# Nanobody mutations at the surface of a tRNA methyltransferase

The target was a putative bacterial tRNA (cytidine(34)-2'-O)-methyltransferase.

Target sequence: MTEIAPLRIALFEPQIPPNTGNIARTSAAFRVPLTLIEPLGFKVDDRSVRRAGLDYWPHVQLSITSNFAEFQAELRPEQRLIGCSRRGGSSLSSFTFQRGDVLLFGREDTGLPEPVREACDSILTIPMPGAADDAGQGGVRSLNLSVACALVTYVAGQKLRLW

Starting nanobody, numbered sequentially along the chain: QVQLQESGGGLVQPGGSLRLSCAASGFINPFLPDYWVRQAPEKGLEWVSTINQLGNRIYYADSVKGRFTVSRDNAKNTLYLQMNSLKPEDAAQYYCAKGKSLWPRLDFYHRGQGTQVTVSS

Modelled complex:
Amino acid sequence: MTEIAPLRIALFEPQIPPNTGNIARTSAAFRVPLTLIEPLGFKVDDRSVRRAGLDYWPHVQLSITSNFAEFQAELRPEQRLIGCSRRGGSSLSSFTFQRGDVLLFGREDTGLPEPVREACDSILTIPMPGAADDAGQGGVRSLNLSVACALVTYVAGQKLRLW
Amino acid sequence: QVQLQESGGGLVQPGGSLRLSCAASGFINPFLPDYWVRQAPEKGLEWVSTINQLGNRIYYADSVKGRFTVSRDNAKNTLYLQMNSLKPEDAAQYYCAKGKSLWPRLDFYHRGQGTQVTVSS
């Protein structure tokens, strides 16, 4: 019998190894399980992990799914899929999290594709008070994926009183 | 932007069988699961079955379990509902629909016009 984790991180087709490495460290540090949704832009076998010096990798509660449809099939009724996106979502500051929420982050270059966004139960956005106009300026007024993931995960955990 | 067209309904005697079809056209989001739902006169909408795109997650309402079988043919973008051992209480307008979740919610997206199933002697 597997209990549903109160919070989980999922990465949609991550492409940049340092970002995934930093997110894995966040996952291990907060004890929030991490799912990688293939295809990946890099390898995660034992040799590749050792060559990258990721000594914390054994502490990551990791799962890997072959594609988004397989990932969806593993979701339980209690788990909401929360798409985390630069815009178009409810503000992180006012968002109400529920135990069992799965925080889904998109590809570094293209984010979450529209069919994937449509399949999310909710979309969440980090407010950027310093952004006067994000039309065409998103790169300057957005956070690195691993920074965004750590921020959302910490806030979600705090609101759920996990720490 | 997806269009769904149900067919295969009709009149059948108790204990009989029917096979419903749902043809999908237009833009099909493969990450939205498919439902069969039904509505009898003077009753609310009732969830019948769910199937995911891969066909490897299939769920049924208790009232139809063991008698109905959902399937799909992805090459034809067609969903099927094989209904066996039909009872008078199965008489309803049947719809296929797209949902957000493998777990049924009555708030679903996109449905067809429906096809009528009548069960009488």
């Amino acid at each position: 019998m597997t209990e549903i984790a109160p919070l989980r991180i999922a990465l949609f087709e991550p492409q940049i190894p340092p970002n995934t490495g930093n997110i894995a460290r966040t996952s291990a540090a907060f004890r929030v399980p991490l799912t990688l949704i293939e295809p990946l832009g890099f390898k995660v076998d034992d040799r590749s992990v050792r060559r990258a010096g990721l000594d914390y990798w054994p502490h990551v509660q990791l799962s890997i799914t072959s594609n988004f449809a397989e990932f969806q099939a593993e979701l339980r009724p209690e788990q909401r899929l929360i798409g985390c996106s630069r815009r178009g979502g409810s503000s992180l500051s006012s968002f109400t999290f529920q135990r069992g929420d799965v925080l889904l982050f998109g590809r570094e270059d293209t984010g979450l594709p529209e069919p994937v966004r449509e399949a999310c139960d909710s979309i969440l956005t980090i407010p950027m008070p310093g952004a006067a106009d994000d039309a065409g300026q998103g790169g300057v007024r957005s956070l690195n994926l691993s920074v965004a993931c750590a921020l959302v995960t910490y806030v979600a955990g705090q609101k759920l009183r996990l720490w | 932007q997806v269009q769904l067209q149900e067919s295969g309904g009709g009149l059948v005697q108790p204990g009989g069988s029917l096979r419903l079809s749902c043809a999908a056209s237009g833009f099909i989001n493969p990450f939205l699961p498919d439902y069969w739902v039904r509505q009898a006169p003077e009753k609310g909408l009732e969830w019948v079955s769910t199937i995911n795109q891969l066909g490897n997650r299939i769920y049924y309402a208790d009232s139809v379990k063991g008698r109905f079988t959902v399937s799909r043919d992805n090459a034809k973008n067609t969903l099927y509902l094989q209904m066996n051992s039909l009872k008078p209480e199965d008489a309803a307008q049947y719809y296929c629909a797209k949902g957000k979740s493998l777990w049924p919610r009555l708030d679903f997206y996109h449905r067809g016009q429906g096809t009528q199933v009548t069960v009488s002697s």

All structures and binding effects here were model predictions, and experiments might show otherwise.

## The binding loops: CDR2, CDR3 and CDR1

Trial 1 combined two binder mutations, Arg57Tyr in CDR2 and Pro104Arg in CDR3. Arg57 had rested against the target's Ala73 and hydrogen-bonded to its backbone, while Pro104 had made no lasting contact. With both in place, the binder was predicted to outperform the starting design, and it became the current lead. The pose shifted: Tyr57 hydrogen-bonded to the target's Glu70 and lay against Glu70 and Ala73, Arg104 formed a salt bridge with the target's Asp121, and the binder's Lys100 also met Asp121. Either mutation could have supplied the gain.

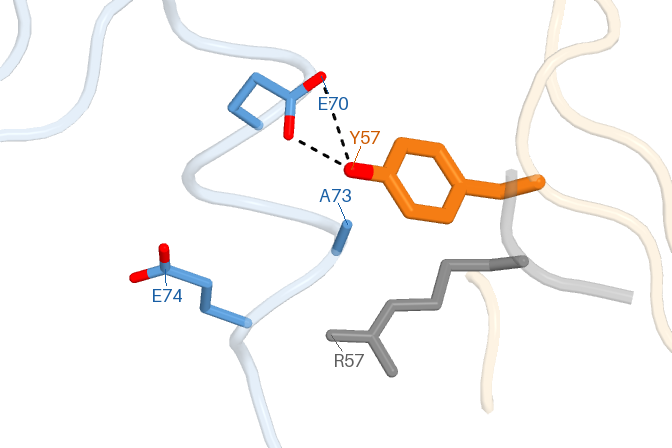
Arg57Tyr is shown near target Glu70, Ala73 and Glu74, with the old side chain gray, the new one orange and target residues blue. The close-ups each come from a single predicted structure, whose polar contacts are dashed; the discussion ignores those that don't recur across predictions.

Trial 2 paired Asn29Glu in CDR1 with Leu102Gly in CDR3. Asn29 had touched the target's Pro115 and hydrogen-bonded to its backbone and to Glu118; Leu102 had covered the target's Ala73. The binder with these mutations was predicted to underperform the current lead by far. No reliable pose emerged. Glutamate lacks asparagine's donor amide and may have repelled Glu118, while glycine removed a nonpolar side chain, but the effects could not be separated.

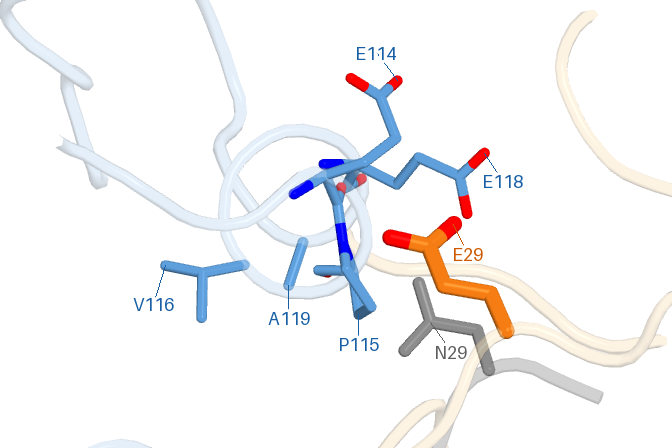
Asn29Glu is overlaid on the earlier pose, beside target Glu114, Pro115, Val116, Glu118 and Ala119.

Trial 3 made Phe27Leu in CDR1, where the ring had leaned on the target's Pro115. The predicted verdict was roughly neutral for binding, and Phe27 stayed. Leucine made no persistent contact, which suggested that the ring's contact contributed little.

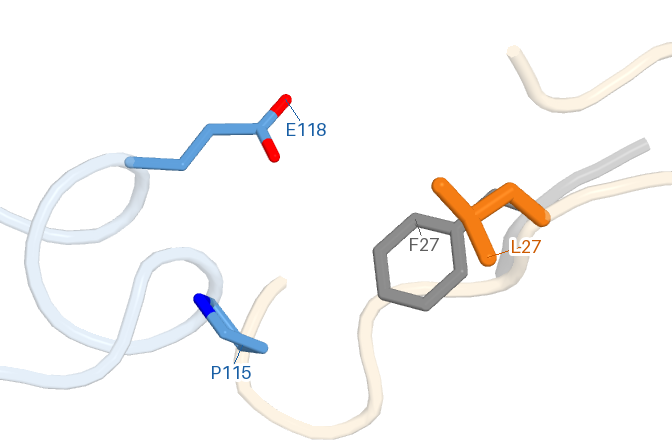
Phe27Leu is shown with target Pro115 and Glu118.

## The target helix from Phe68 to Ala73

Trial 4 introduced Asn56Lys in CDR2, where asparagine had only grazed the target's Glu70. With lysine in place, the binder was predicted to outperform the current lead, and the mutation was kept. Lys56 formed a salt bridge with Glu70, probably helped by its reach as well as its charge. Nearby, the binder's Gln53 and Leu54 settled against the target's Ala69, and Gln53 hydrogen-bonded to the target's Gln72.

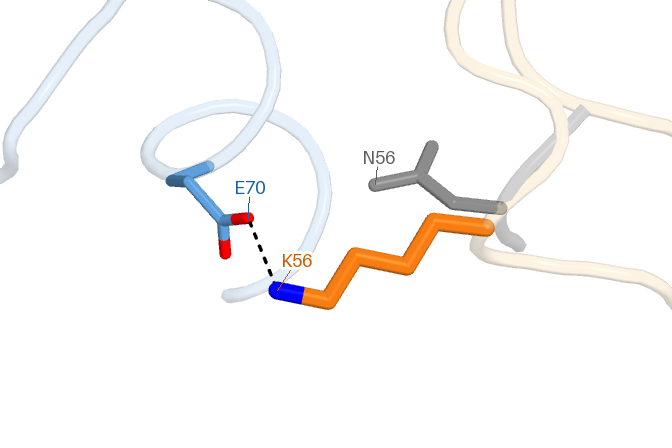
Asn56Lys is shown with target Glu70.

Trial 5 tested Phe31Thr in CDR1. The ring had nestled among the target's Phe12, Phe68, Pro115 and Val116, while the residue's backbone hydrogen-bonded to Gln72. The binder with threonine fell far below the current lead in predicted binding. It could not be placed with confidence, and a small, polar side chain probably could not fill this hydrophobic patch.

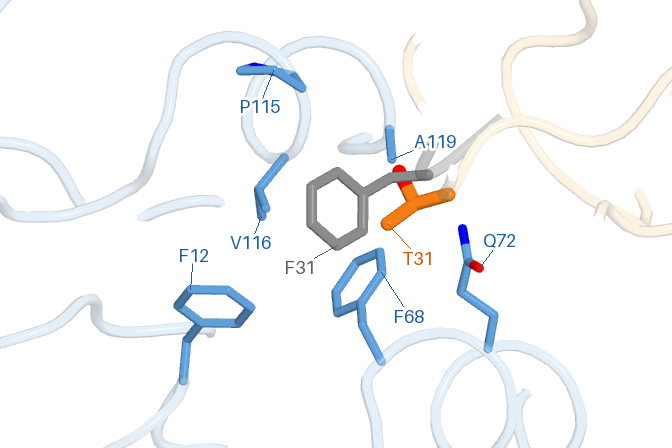
Phe31Thr is overlaid on the earlier pose, among target Phe12, Phe68, Gln72, Pro115, Val116 and Ala119.

Trial 6 joined Tyr57Lys in CDR2 to Tyr109His in CDR3. Tyr57 had engaged the target's Glu70 and Ala73; Tyr109 had lain against the target's Glu118 and hydrogen-bonded to its backbone. The computed verdict was destabilizing for binding, and neither mutation was kept. His109 preserved the tyrosine's contacts, whereas Lys57 lost Glu70 and only brushed Ala73. The binder's Gln53 and Leu102 also lost packing, although its Trp103 reached the target's Arg76. Position 57 seemed the likelier cause, since its new positive charge produced no salt bridge.

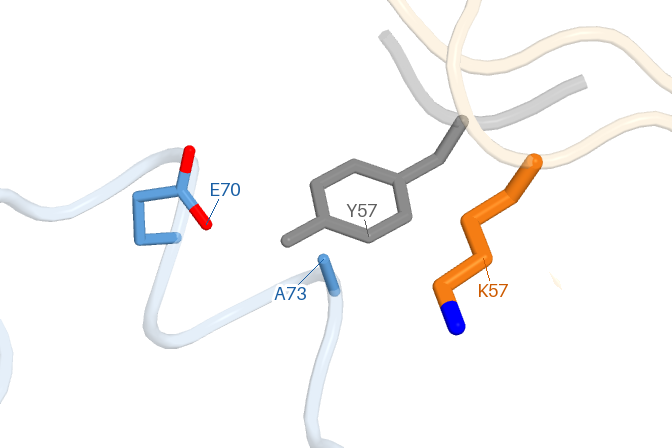
Tyr57Lys is shown with target Glu70 and Ala73.

## The target loops and the helix around Glu118

Trial 7 made Arg104Met in CDR3. Arginine had formed a salt bridge with the target's Asp121 and hydrogen-bonded to the backbones of Pro77 and Gln79. With methionine in place, the binder was predicted to underperform the current lead severely. The modelled pose was unreliable. Methionine offers length without charge or donor groups, so arginine's polar tip was probably what mattered.

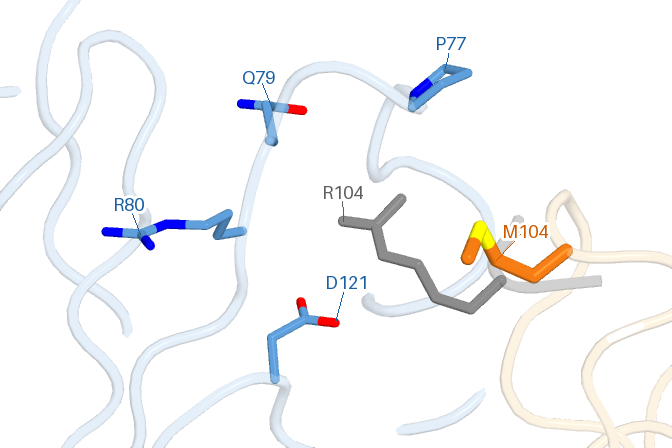
Arg104Met is shown with target Pro77, Gln79, Arg80 and Asp121.

Trial 8 combined Asn29Trp and Pro30Leu in CDR1. Asn29 had hydrogen-bonded to the target's Glu118 and the backbone of Pro115, a residue that the binder's Pro30 scarcely reached. The binder with this pair was expected to bind far more weakly than the current lead. No dependable pose was found. Tryptophan may have been too bulky for asparagine's place, or losing proline may have loosened the loop.

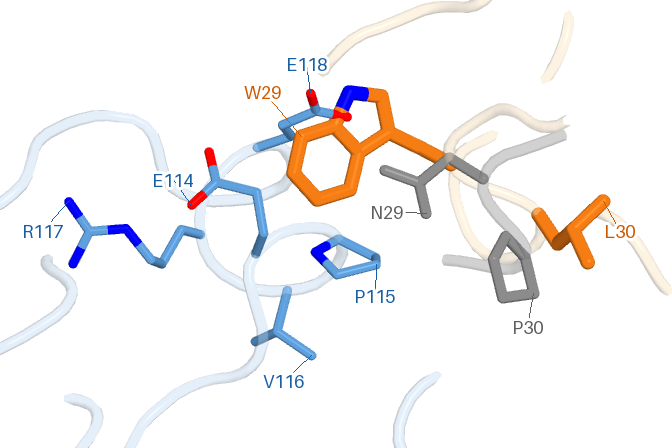
Asn29Trp and Pro30Leu are overlaid on the earlier pose, beside target residues Glu114 through Glu118.

Trial 9 tested Trp103Arg in CDR3. Tryptophan had rested on the target's Pro77 and hydrogen-bonded to the backbone of Leu75. The change was predicted to be about neutral for binding, so Trp103 remained. Arginine kept those contacts and added a hydrogen bond to the target's Ala73 backbone, but approached the like-charged Arg76. Elsewhere, the binder's Lys100 and Arg104 gained contacts, its Phe27 and Gln53 lost some, and its Asp107 neared the target's Asp121. Gains and penalties plausibly cancelled.

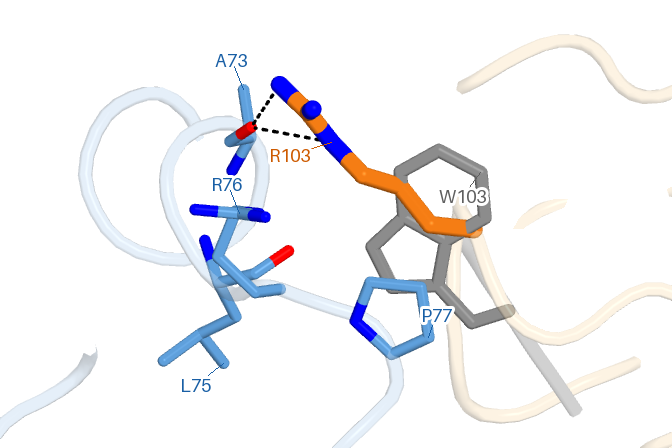
Trp103Arg is shown with target Ala73, Leu75, Arg76 and Pro77.

Trial 10 introduced Tyr109Asn in CDR3, where tyrosine had touched the target's Glu118 and bonded to its backbone. With asparagine in place, the binder was predicted to outperform the current lead, and replaced it. Asn109 retained those contacts and also hydrogen-bonded to the Glu118 side chain, probably because the short amide was well placed to donate to the carboxylate. The binder's Lys100 moved from the target's Asp121 to Ala119, and its Trp103 gained contact with the target's Arg76.

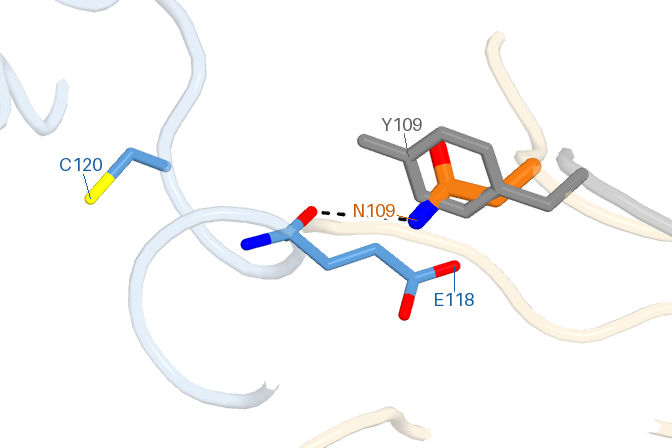
Tyr109Asn is shown with target Glu118 and Cys120.

Trial 11 made Lys100Thr in CDR3, where lysine had lain against the target's Ala119. The binder with threonine trailed the current lead by a wide margin in predicted binding. Thr100 still touched Ala119 and even hydrogen-bonded to Asp121, while the binder's Phe27 and Asn109 lost packing. These contacts did not readily explain so large a drop, though losing a positive charge near the target's Glu118 and Asp121 may have contributed.

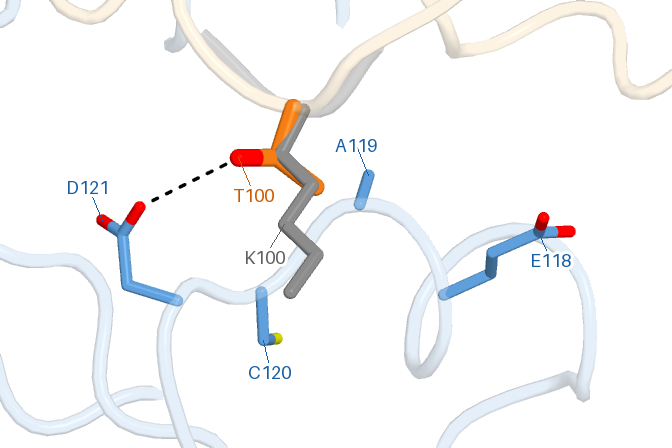
Lys100Thr is shown with target Glu118, Ala119, Cys120 and Asp121.

## The surfaces around target Ala73 and Ala119

Trial 12 paired Tyr57Phe in CDR2 with Leu102Lys in CDR3. Both old residues had touched the target's Ala73, and Tyr57 had also lain against Glu70 and hydrogen-bonded to it. The predicted verdict was strongly destabilizing for binding. Phe57 kept only Ala73, Lys102 traded packing for a hydrogen bond to the Ala73 backbone, and the binder's Lys100 and Asn109 lost packing. The missing hydroxyl, a charge beside a nonpolar surface, or both could have been responsible.

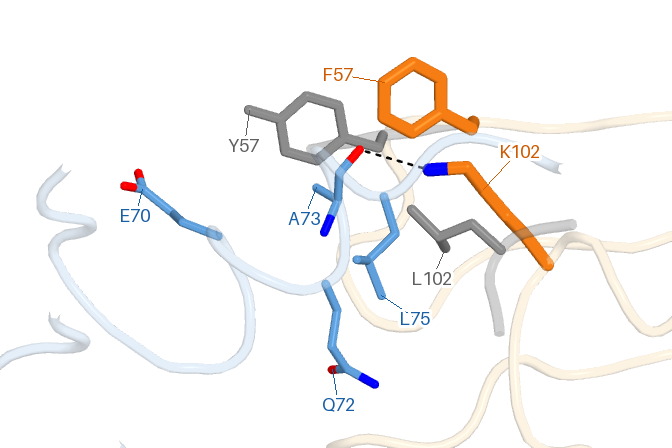
Leu102Lys and Tyr57Phe are shown with target Glu70, Gln72, Ala73 and Leu75.

Trial 13 tested Tyr57Thr alone, replacing the ring that had spanned the target's Glu70 and Ala73. With threonine in place, the binder was predicted to underperform the current lead. Thr57 held no steady contact, and the binder's Gln53 and Leu54 left the target's Ala69. Contacts with the target's Gln72 rearranged, and the binder's Ser101 gained a hydrogen bond to Asp121. A hydroxyl apparently did little here without tyrosine's reach.

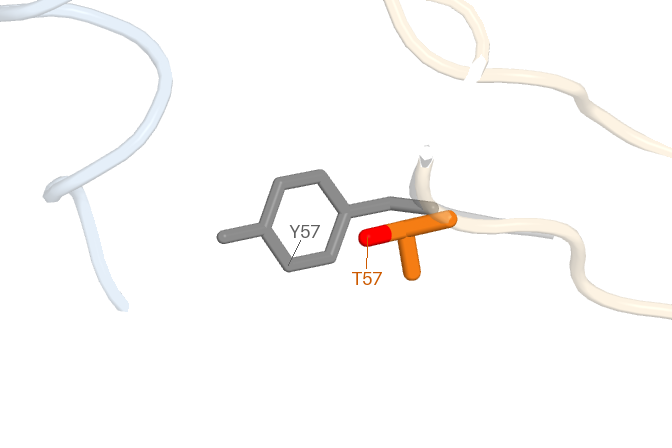
Tyr57Thr is shown with the old binder overlaid on the new pose and no target residue near enough to draw.

Trial 14 combined Phe31Glu in CDR1 with Tyr57Ser in CDR2. Phe31 had sat against the target's Phe68, Pro115 and Val116, and Tyr57 against Glu70 and Ala73. The binder with both mutations was predicted to fall far short of the current lead. Its pose was uncertain. A carboxylate in a hydrophobic patch was probably costly, and serine was likely too short to reach Glu70, in keeping with the threonine results at each position.

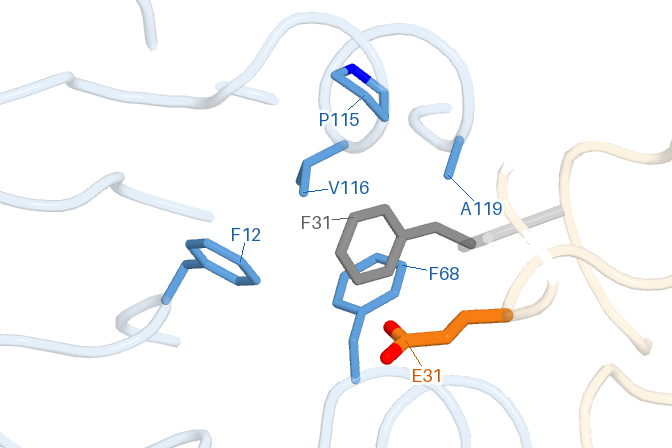
Phe31Glu is overlaid on the earlier pose, among target Phe12, Phe68, Pro115, Val116 and Ala119.

Trial 15 introduced Lys100Pro at the CDR3 position resting on the target's Ala119. The change was computed to be strongly destabilizing for binding. Proline kept that contact, but the binder's Arg104 lost its salt bridge to Asp121 and its hydrogen bonds to the Pro77 and Gln79 backbones. Proline's restricted backbone may have reshaped the loop, and, like threonine, it removed a positive charge.

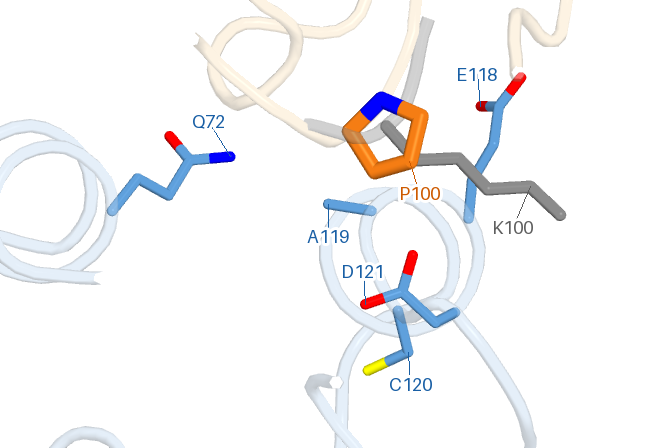
Lys100Pro is shown with target Gln72, Glu118, Ala119, Cys120 and Asp121.

## The whole interface

The best design was that of trial 10, carrying Asn56Lys, Arg57Tyr, Pro104Arg and Tyr109Asn. It was predicted to bind far better than the start, with a confidently modelled interface.

Final sequence: QVQLQESGGGLVQPGGSLRLSCAASGFINPFLPDYWVRQAPEKGLEWVSTINQLGKYIYYADSVKGRFTVSRDNAKNTLYLQMNSLKPEDAAQYYCAKGKSLWRRLDFNHRGQGTQVTVSS

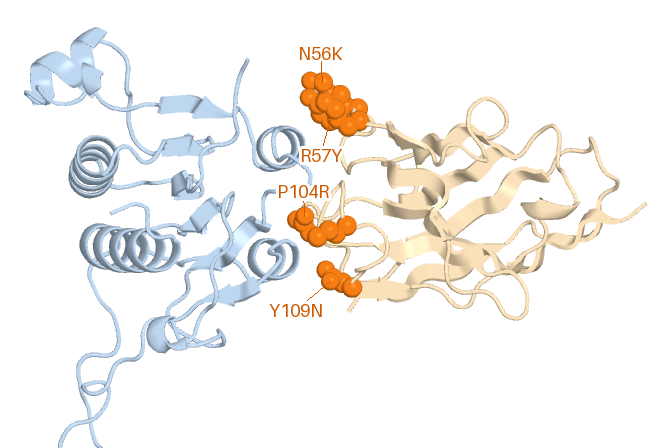
The final complex is shown with the target pale blue, the binder pale orange and the side chains that differ from the start as orange spheres.

The predictions favored a hydrophobic anchor accompanied by polar partners for the target's acidic residues. In CDR1, that meant the aromatic Phe31 against the target's Phe68, Pro115 and Val116, with the compact donor Asn29 beside Glu118, although position 29 was only ever changed alongside another. In CDR2, Lys56 supplied a charge and Tyr57 a far-reaching hydroxyl for the target's Glu70. In CDR3, the predictions favored Arg104 for the target's Asp121 and nearby loop backbone, Asn109 for Glu118, and lysine at position 100. Nonpolar Leu102 appeared to suit the target's Ala73, but was never tested alone.

Binder positions 27 and 103 each tolerated the replacement tried. The predictions weighed against small polar or acidic residues at 31, short side chains at 57, loss of the charged tip at 104, and threonine or proline at 100.